Nanobody design against KDO 8-P phosphatase

The target was 3-deoxy-D-manno-octulosonate 8-phosphate phosphatase from [Clostridium] aminophilum: MMEKIELIVFDIDGVLTDGCITVDADGNELKRINLKDVDAIFELHRRGVRLAAITGEDTRIVDWFEQRFPWEYFYRGNKEKLETLKRIEKDSGVSAKNIAYIGDGKYDVEPLRYAGKGFCPANAIDSARSAADVVLQKNGGEGCIWELIDYLDKKRPCVKALSKTPRWFGVGSAFAGFLVYKVIKVLVRRYQMKRFWKRLY

The starting nanobody, numbered sequentially along its chain, was: QVQLQESGGGLVQAGGSLRLSCAASGNTEYIWLMGWYRQAPGKEREFVAAIFRTGLIRYADSVKGRFTISRDNAKNTVYLQMNSLKPEDTAVYYCASGPGKYWGQGTQVTVSS

Co-folded model of the target and the binder:
């Protein structure tokens, strides 16, 4: 039986970024994040998936990543990622079998094996690819996080999708409720995403 | 820099109710998560409840059905309505923000039998 993913733990560089830095003549370092990955992280949050991050970097640009997303746990300047993942397991009360980990580098190998489901981007190093349960089709920073959502959708029974029908005040008709439900569901998702996104920026 | 100010603690009889408040001030625009932890004497601090800016809510199993967390986004204030209080709910209750980055000073809740 397939275990439900309740918590996802992210590496940042090479997963939410392409693993590159751009350096200008003054030595300022820049990173790029794909807005499709931003949308994917908030979609995971909207679905009630818990979010955590572990990064080996402890620079000012990490402040932006820490503040940008609704992390429940965020560890920076941290290369002992397996110990930290076990700490998250304890503090969250989520068993490793219900934790997914996504990473791309040498410090991610042990967490990838330990988590109930390990993911890596297509351009992860060979040892990370060997440790992961799933190698994603896209590279880090190129929209690969949405593939986690696609993974969750393929693992869910189709019957559960029907249980999201909203209650219809004063009307019990399946016909009217179903049509209004479809329209409301689309509008609510668009409204929630827009307001949530705006407030985060 | 975020400052958290708790209020509403006190002494109450078992079965009674209290409402805690936590007002956030400072650079609050990036606060995703606010919540409550509690610490009884000689015990580790434990999670009680949390609410995200989106309205998503989490509770510890020990308080589900008795405690209700809510948020007033306009006031950057989070409330914890505590009903059916038990002596084992006696603790210092701390407001916290983000992934545990900012903490208030705590407010004492004492539930007498």
């Amino acid at each position: 039986m397939m275990e439900k993913i309740e918590l996802i733990v992210f590496d940042i560089d090479g997963v939410l970024t392409d693993g590159c830095i751009t350096v200008d003549a003054d030595g300022n370092e820049l990173k790029r994040i794909n807005l499709k990955d931003v949308d994917a992280i908030f979609e995971l949050h909207r679905r009630g998936v818990r979010l955590a991050a572990i990064t080996g970097e402890d620079t000012r640009i990490v402040d932006w990543f820490e503040q940008r997303f609704p992390w429940e746990y965020f560890y920076r300047g941290n290369k002992e990622k397996l110990e930290t993942l076990k700490r998250i397991e304890k503090d969250s009360g989520v068993s490793a079998k219900n934790i997914a980990y996504i990473g791309d580098g040498k410090y991610d190998v042990e967490p990838l094996r330990y988590a109930g489901k390990g993911f890596c981007p297509a351009n992860a190093i060979d040892s990370a690819r060997s440790a992961a349960d799933v190698v994603l089709q896209k590279n880090g920073g190129e929209g690969c996080i949405w593939e986690l959502i696609d993974y969750l959708d393929k693992k869910r029974p189709c019957v559960k999708a029907l249980s999201k029908t909203p209650r219809w005040f004063g009307v019990g008709s399946a016909f009217a409720g179903f049509l209004v439900y479809k329209v409301i569901k689309v509008l609510v998702r668009r409204y929630q995403m827009k307001r949530f996104w705006k407030r985060l920026y | 820099q975020v400052q958290l100010q708790e209020s509403g603690g006190g002494l109450v009889q078992a079965g009674g109710s209290l409402r805690l408040s936590c007002a956030a001030s400072g650079n609050t625009e990036y606060i995703w998560l606010m919540g409550w932890y509690r610490q009884a004497p000689g015990k580790e601090r434990e999670f009680v409840a949390a609410i995200f800016r989106t309205g998503l809510i989490r509770y510890a199993d020990s308080v589900k059905g008795r405690f209700t967390i809510s948020r007033d986004n306009a006031k950057n204030t989070v409330y914890l309505q505590m009903n059916s209080l038990k002596p084992e709910d006696t603790a210092v209750y701390y407001c916290a923000s983000g992934p545990g980055k900012y903490w208030g000073q705590g407010t004492q809740v004492t539930v007498s039998s």

All structures and effects on binding reported here came from computation, not experiment.

Trial 1 placed Thr54His in the binder's CDR2, giving a predicted poorer binder than the reference, at this point the starting design. Neither version settled into a reliable pose, so the cost of the larger side chain could not be traced to any contact.

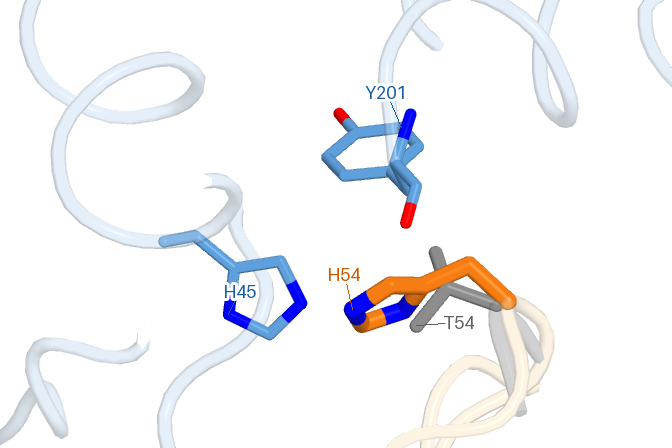
Thr54His near target His45 and Tyr201, with the old binder laid onto the new pose, the old side chain gray, the new one orange and target residues blue. In every panel, a dashed line is a polar contact in that particular model; the discussion ignores those that don't recur across predictions.

In trial 2, after Leu33Phe in CDR1, the binder was predicted to hold the target more loosely than the reference did. Its placement was uncertain with either leucine or the bulkier aromatic ring, which left the loss unexplained.

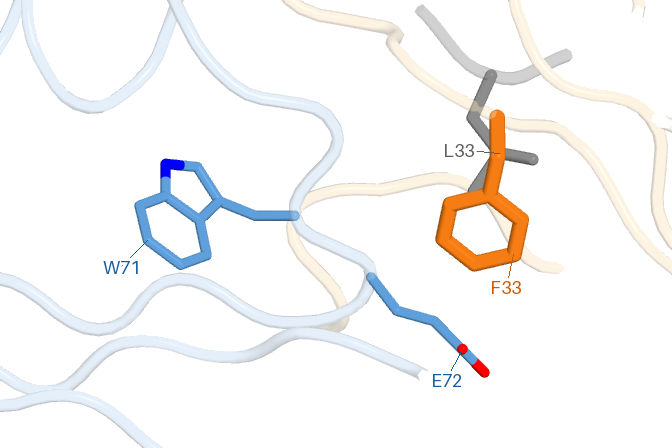
Leu33Phe beside target Trp71 and Glu72.

As a variant of the reference, Lys101Tyr in trial 3 was computed to be a weaker binder. The mutation traded a positive charge in CDR3 for a neutral ring, but again there was no dependable pose to interpret. The starting design remained the reference.

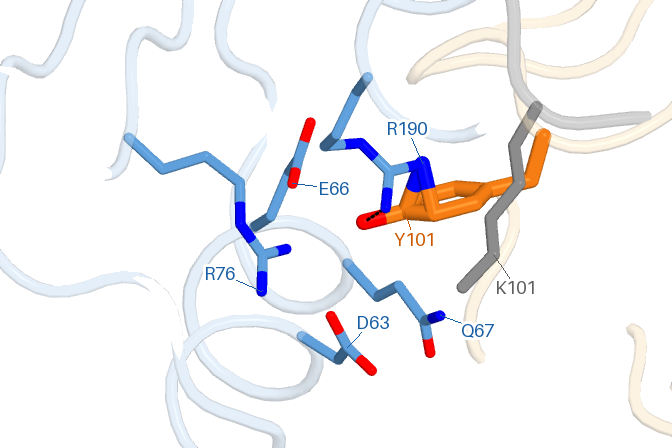
Lys101Tyr near target Glu66, Gln67 and Arg76, with the old binder laid onto the new pose.

The CDR2 variant of trial 4, Leu56Ile, was predicted to enhance affinity. A confident pose emerged, with the binder's Ile56 resting against His45 on a target helix. Isoleucine is the same size as leucine but branches nearer the backbone, which may have steadied the loop or fitted the histidine better. This variant became the reference.

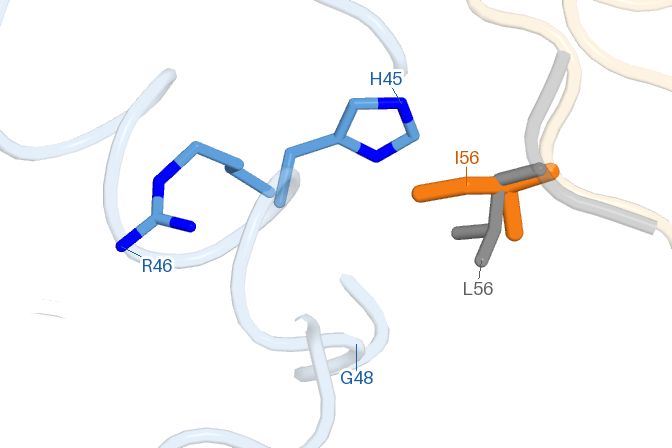
Leu56Ile with target His45, Arg46 and Gly48.

Trial 5, Trp32Tyr in CDR1, was predicted to give a far poorer binder than the reference. The binder's Trp32 had packed against target Phe42, Arg68, Phe69 and Pro70 and hydrogen-bonded to the backbone of Gln67. With tyrosine, the pose became unreliable. A single ring probably could not cover this largely nonpolar patch while also replacing the hydrogen bond that an indole can donate.

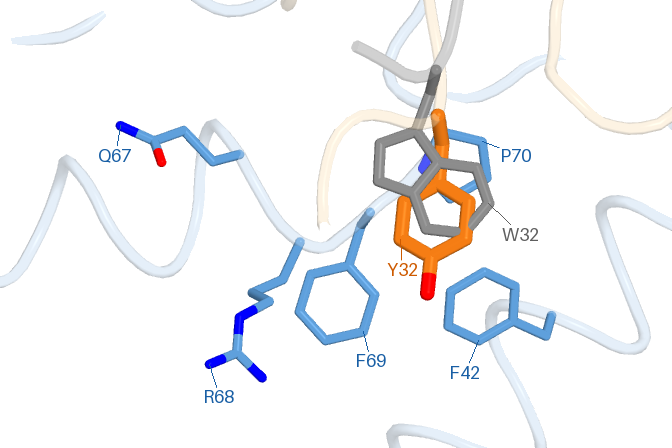
Trp32Tyr among target Phe42, Gln67, Arg68, Phe69 and Pro70.

After Phe52Leu in trial 6, the binder's modelled hold was much looser than the reference's. Phe52, in CDR2, had lain against target His45 and Pro70, whereas the leucine variant could not be placed with confidence. Histidine and proline both pack well against aromatic faces, so hydrophobicity alone was apparently not enough.

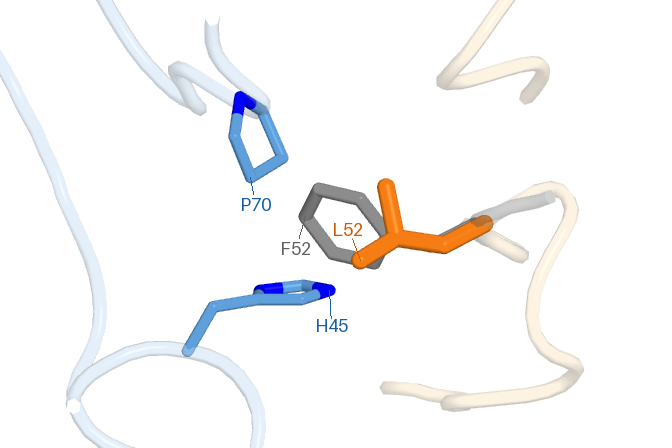
Phe52Leu near target His45 and Pro70, with the variant laid onto the earlier pose.

In trial 7, Pro99Gly in CDR3 made a stronger predicted binder than the reference. The proline had packed on target Phe74. With glycine the pose shifted, and that contact gave way to a backbone-to-backbone hydrogen bond with target Glu72, just before a strand. Glycine's flexibility and lack of a side chain plausibly let the two main chains approach. Gly99 joined Ile56 in the reference.

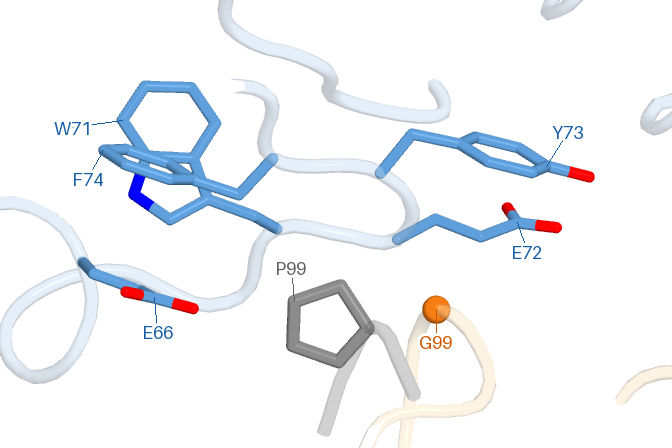
Pro99Gly alongside target Trp71, Glu72, Tyr73 and Phe74.

Variant Gly99Leu, in trial 8, was computed to lower affinity sharply. The confident pose that had included the backbone bond to target Glu72 was lost. Leucine has a backbone NH just as glycine does, so glycine's advantage over both leucine and proline more likely lay in its small size or the backbone angles it allows.

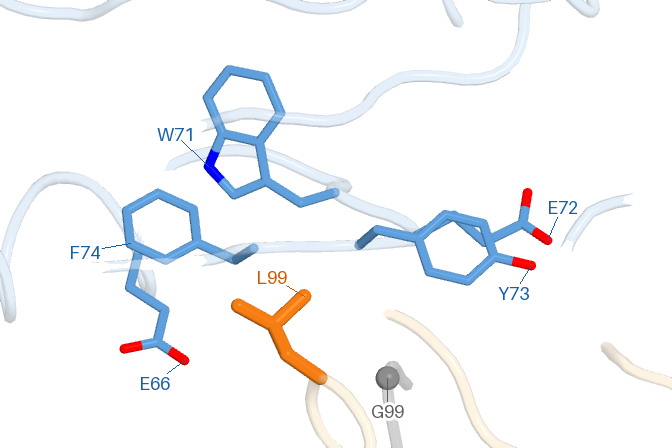
Gly99Leu near target Glu72, Tyr73 and Phe74, with the variant laid onto the earlier pose.

Trial 9 put Phe52Tyr into CDR2, for a predicted better binder than the reference. Tyrosine kept the ring packing on target His45 and Pro70, while the pose shifted and the binder's Arg58 lost a salt bridge to target Glu72. These contacts did not explain the gain, although they fitted a preference for an aromatic residue here. Tyr52 was carried forward.

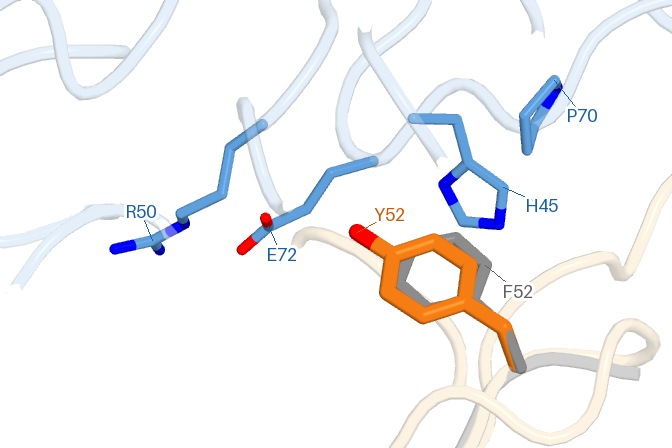
Phe52Tyr with target His45, Arg50, Pro70 and Glu72.

After Glu29Arg/Tyr52Thr/Ile56Phe in trial 10, the binder was expected to grip the target far more loosely than the reference did. In the reference, CDR1's Glu29 had touched target Gln67, Tyr52 had packed on His45 and Pro70, and Ile56 on His45 and Arg46. The variant had no trustworthy pose. Losing the ring at position 52 was a plausible cause, given trial 6, but the three mutations could not be separated.

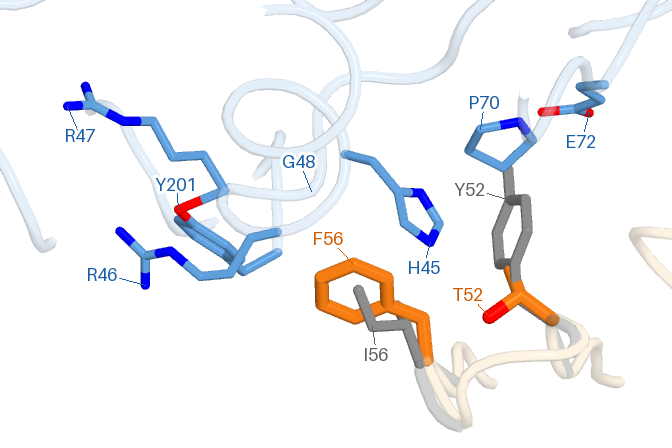
The Tyr52Thr and Ile56Phe mutations near target His45, Arg46 and Pro70, with the variant laid onto the earlier pose.

As a variant of the reference, Arg58His in trial 11 was a much weaker binder in the prediction. Arg58, in CDR2, had packed against Arg50 on a target strand, bringing two positive charges close. Histidine kept the packing without that pairing. The pose moved, however: the binder's framework Glu44 gained a salt bridge to target Lys90, while its Glu29 and Tyr30 lost contact with target Gln67 and Glu66, respectively. Any relief of repulsion was apparently outweighed, and the mutation was not kept.

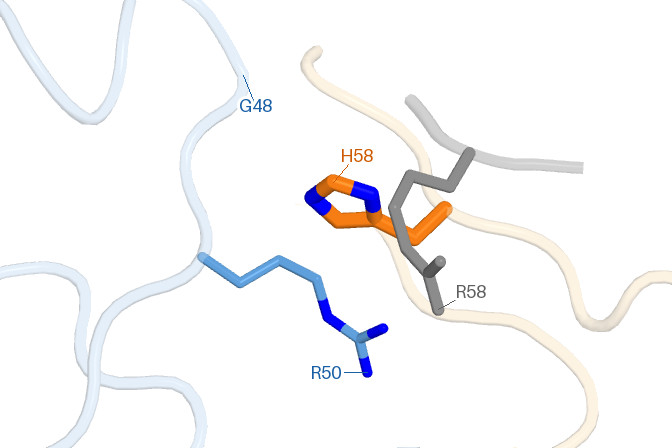
Arg58His beside target Gly48 and Arg50.

The variant of trial 12, Tyr52Phe/Arg58His/Gly100Asn, was predicted to enhance affinity greatly. The binder's Phe52 retained the packing on target His45 and Pro70, and His58 lay against Gly48 and Arg50 without the like-charge pairing. In CDR3, Gly100 had made no steady contact, whereas Asn100 hydrogen-bonded to the backbone of target Phe74 and packed on Tyr75. An asparagine amide is well suited to exposed backbone groups on a strand.

The pose also shifted. The binder's framework Tyr37 gained a hydrogen bond to target Tyr73, and Glu44 packed and formed a salt bridge with Lys90, while the same two CDR1 contacts as in trial 11 were lost. Asn100 was an appealing explanation, since His58 alone had fared badly and Tyr52 had earlier beaten phenylalanine. It was never tested alone, though, so the gain belonged to the combination, which became the reference.

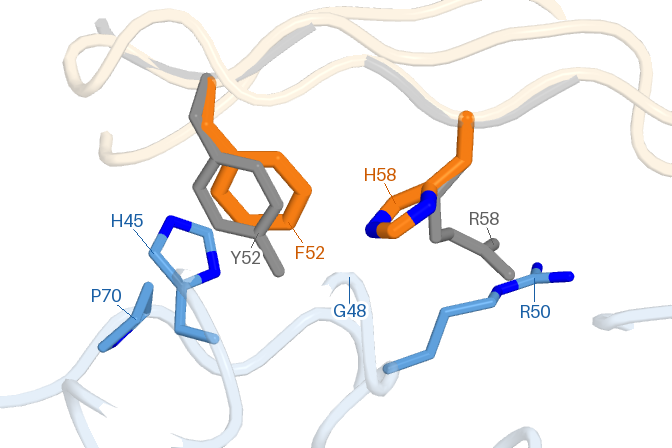
The Tyr52Phe and Arg58His mutations with target His45, Gly48, Arg50 and Pro70, the old binder laid onto the new pose.

Trial 13, Glu29Gly in CDR1, gave a binder predicted to be on par with the reference. Neither residue touched the target consistently, suggesting that the glutamate contributed little in this pose. The reference was unchanged.

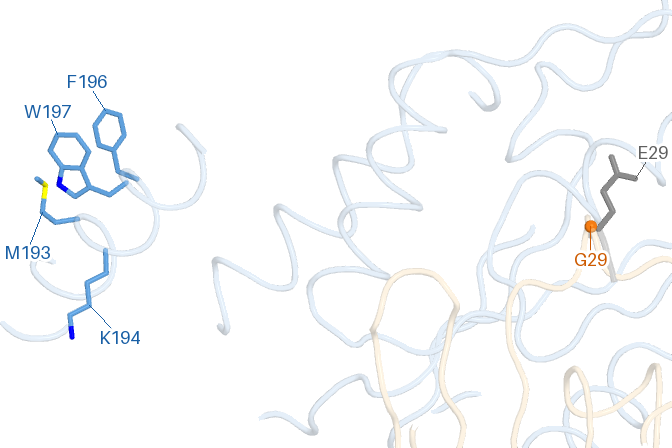
Glu29Gly with target Met193, Lys194, Phe196 and Trp197.

After Ile31Lys in trial 14, the binder's computed hold was looser than the reference's. This CDR1 position made no steady target contact before or after, although the pose shifted and the binder's Asn100 gained packing on target Tyr73. The contacts did not account for the loss, which may have come through the shape of the loop carrying Trp32.

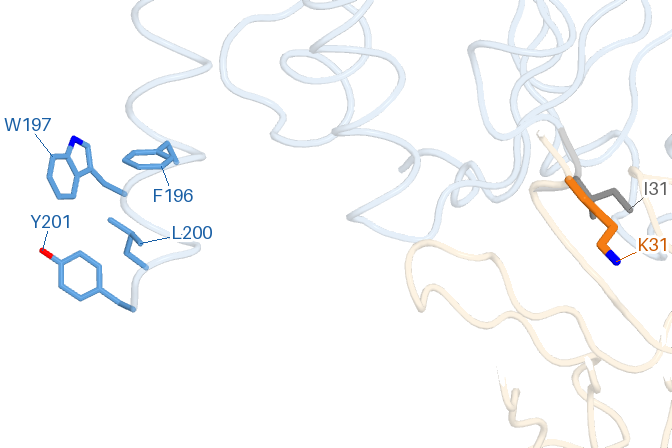
Ile31Lys with target Phe196, Trp197, Leu200 and Tyr201.

In trial 15, Leu33Ile made a weaker predicted binder than the reference. Both side chains packed on target Glu72 from CDR1, but the pose changed around CDR2. The binder's Phe52 left target Pro70 and gained contacts with Gly48, Val49 and Arg50, and Thr54 lost its hydrogen bond and packing with His45. Together with trial 2, this suggested that leucine's particular shape helped seat the binder.

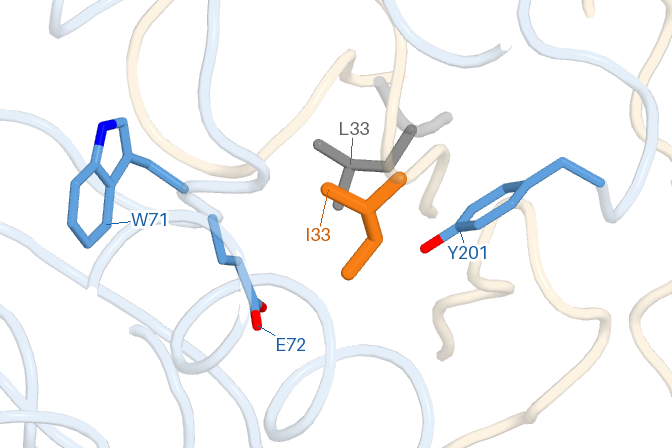
Leu33Ile with target Trp71, Glu72 and Tyr201.

Variant Phe52Leu, revisited on the current reference in trial 16, was predicted to lower affinity substantially. Leucine kept contact with target His45 but touched Gly48 in place of Pro70. As the pose shifted, the binder's Ile56 left His45 and gained packing on Arg47 and Gly48, and His58 hydrogen-bonded to the Gly48 backbone. Thr54 lost its hydrogen bond to target His45, and Tyr30 lost a contact it made with Gln67 in the reference. The ring at position 52 therefore appeared to keep its neighbours in register.

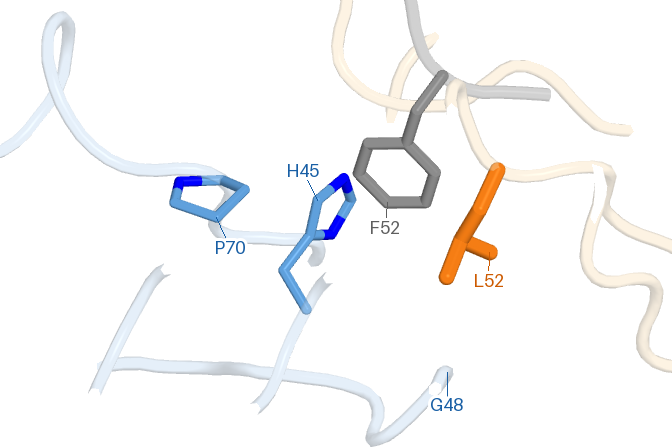
Phe52Leu with target His45, Gly48 and Pro70.

Trial 17, Ile31Phe in CDR1, was predicted to give a far poorer binder than the reference. Ile31 had no stable target contact, yet with phenylalanine the complex no longer had a reliable pose. As with lysine, an indirect effect on the loop was possible, but no contact showed it.

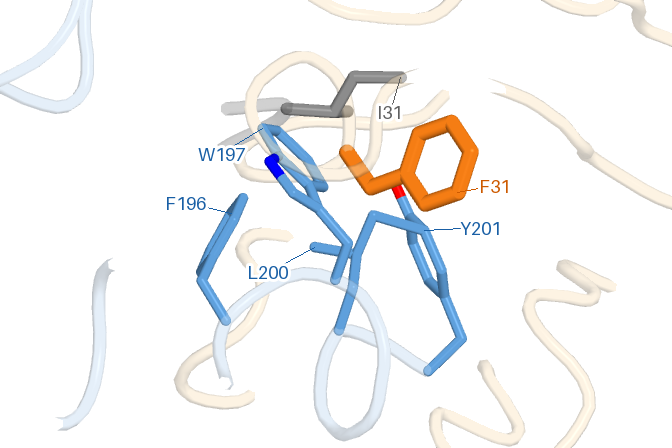
Ile31Phe near target Phe196, Trp197, Leu200 and Tyr201, with the variant laid onto the earlier pose.

The best design overall was that of trial 12, which differed from the start by Leu56Ile/Arg58His/Pro99Gly/Gly100Asn and had a confident interface and far better predicted binding: QVQLQESGGGLVQAGGSLRLSCAASGNTEYIWLMGWYRQAPGKEREFVAAIFRTGIIHYADSVKGRFTISRDNAKNTVYLQMNSLKPEDTAVYYCASGGNKYWGQGTQVTVSS

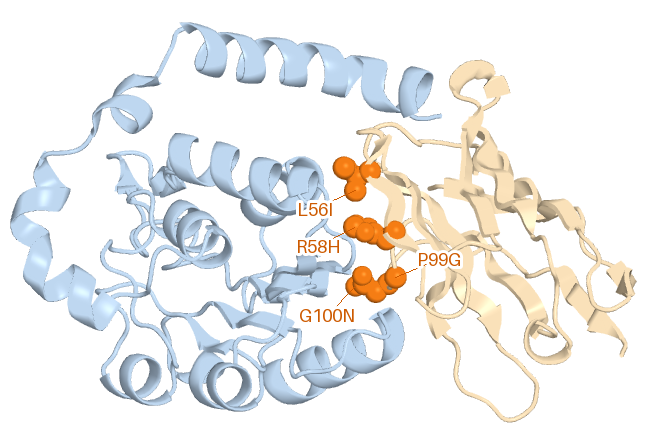
The final complex, with the target pale blue, the binder pale orange and side chains that differ from the start as orange spheres.

For this target, the predictions favored two aromatic anchors on the binder. Trp32 covered target Phe42, Arg68, Phe69 and Pro70 and hydrogen-bonded to the backbones of Gln67 and Phe69, while phenylalanine or tyrosine at position 52 packed on His45 and Pro70. Around target His45, they favored the binder's small polar Thr54 and branched Ile56. Along target Glu72 to Tyr75, they favored Leu33 for packing and Gly99 for close backbone approach. Asn100 at that strand and His58 by target Arg50 were supported only in combination, together with Phe52.

Salt bridges from the binder's Lys101 to target Glu66 and from Glu44 to Lys90 completed the modelled interface, along with Tyr30 on target Gln67, Tyr37 on Tyr73, and Phe47 on Arg50 and Ser92. The binder's Arg45 remained near the like-charged target Arg87, and was not tested. The predictions argued against shrinking Trp32, removing the ring at 52, putting proline or leucine at 99, swapping Leu33 for isoleucine or phenylalanine, or introducing His58 alone. They also disfavored lysine or phenylalanine in place of Ile31, even though it made no steady contact with the target.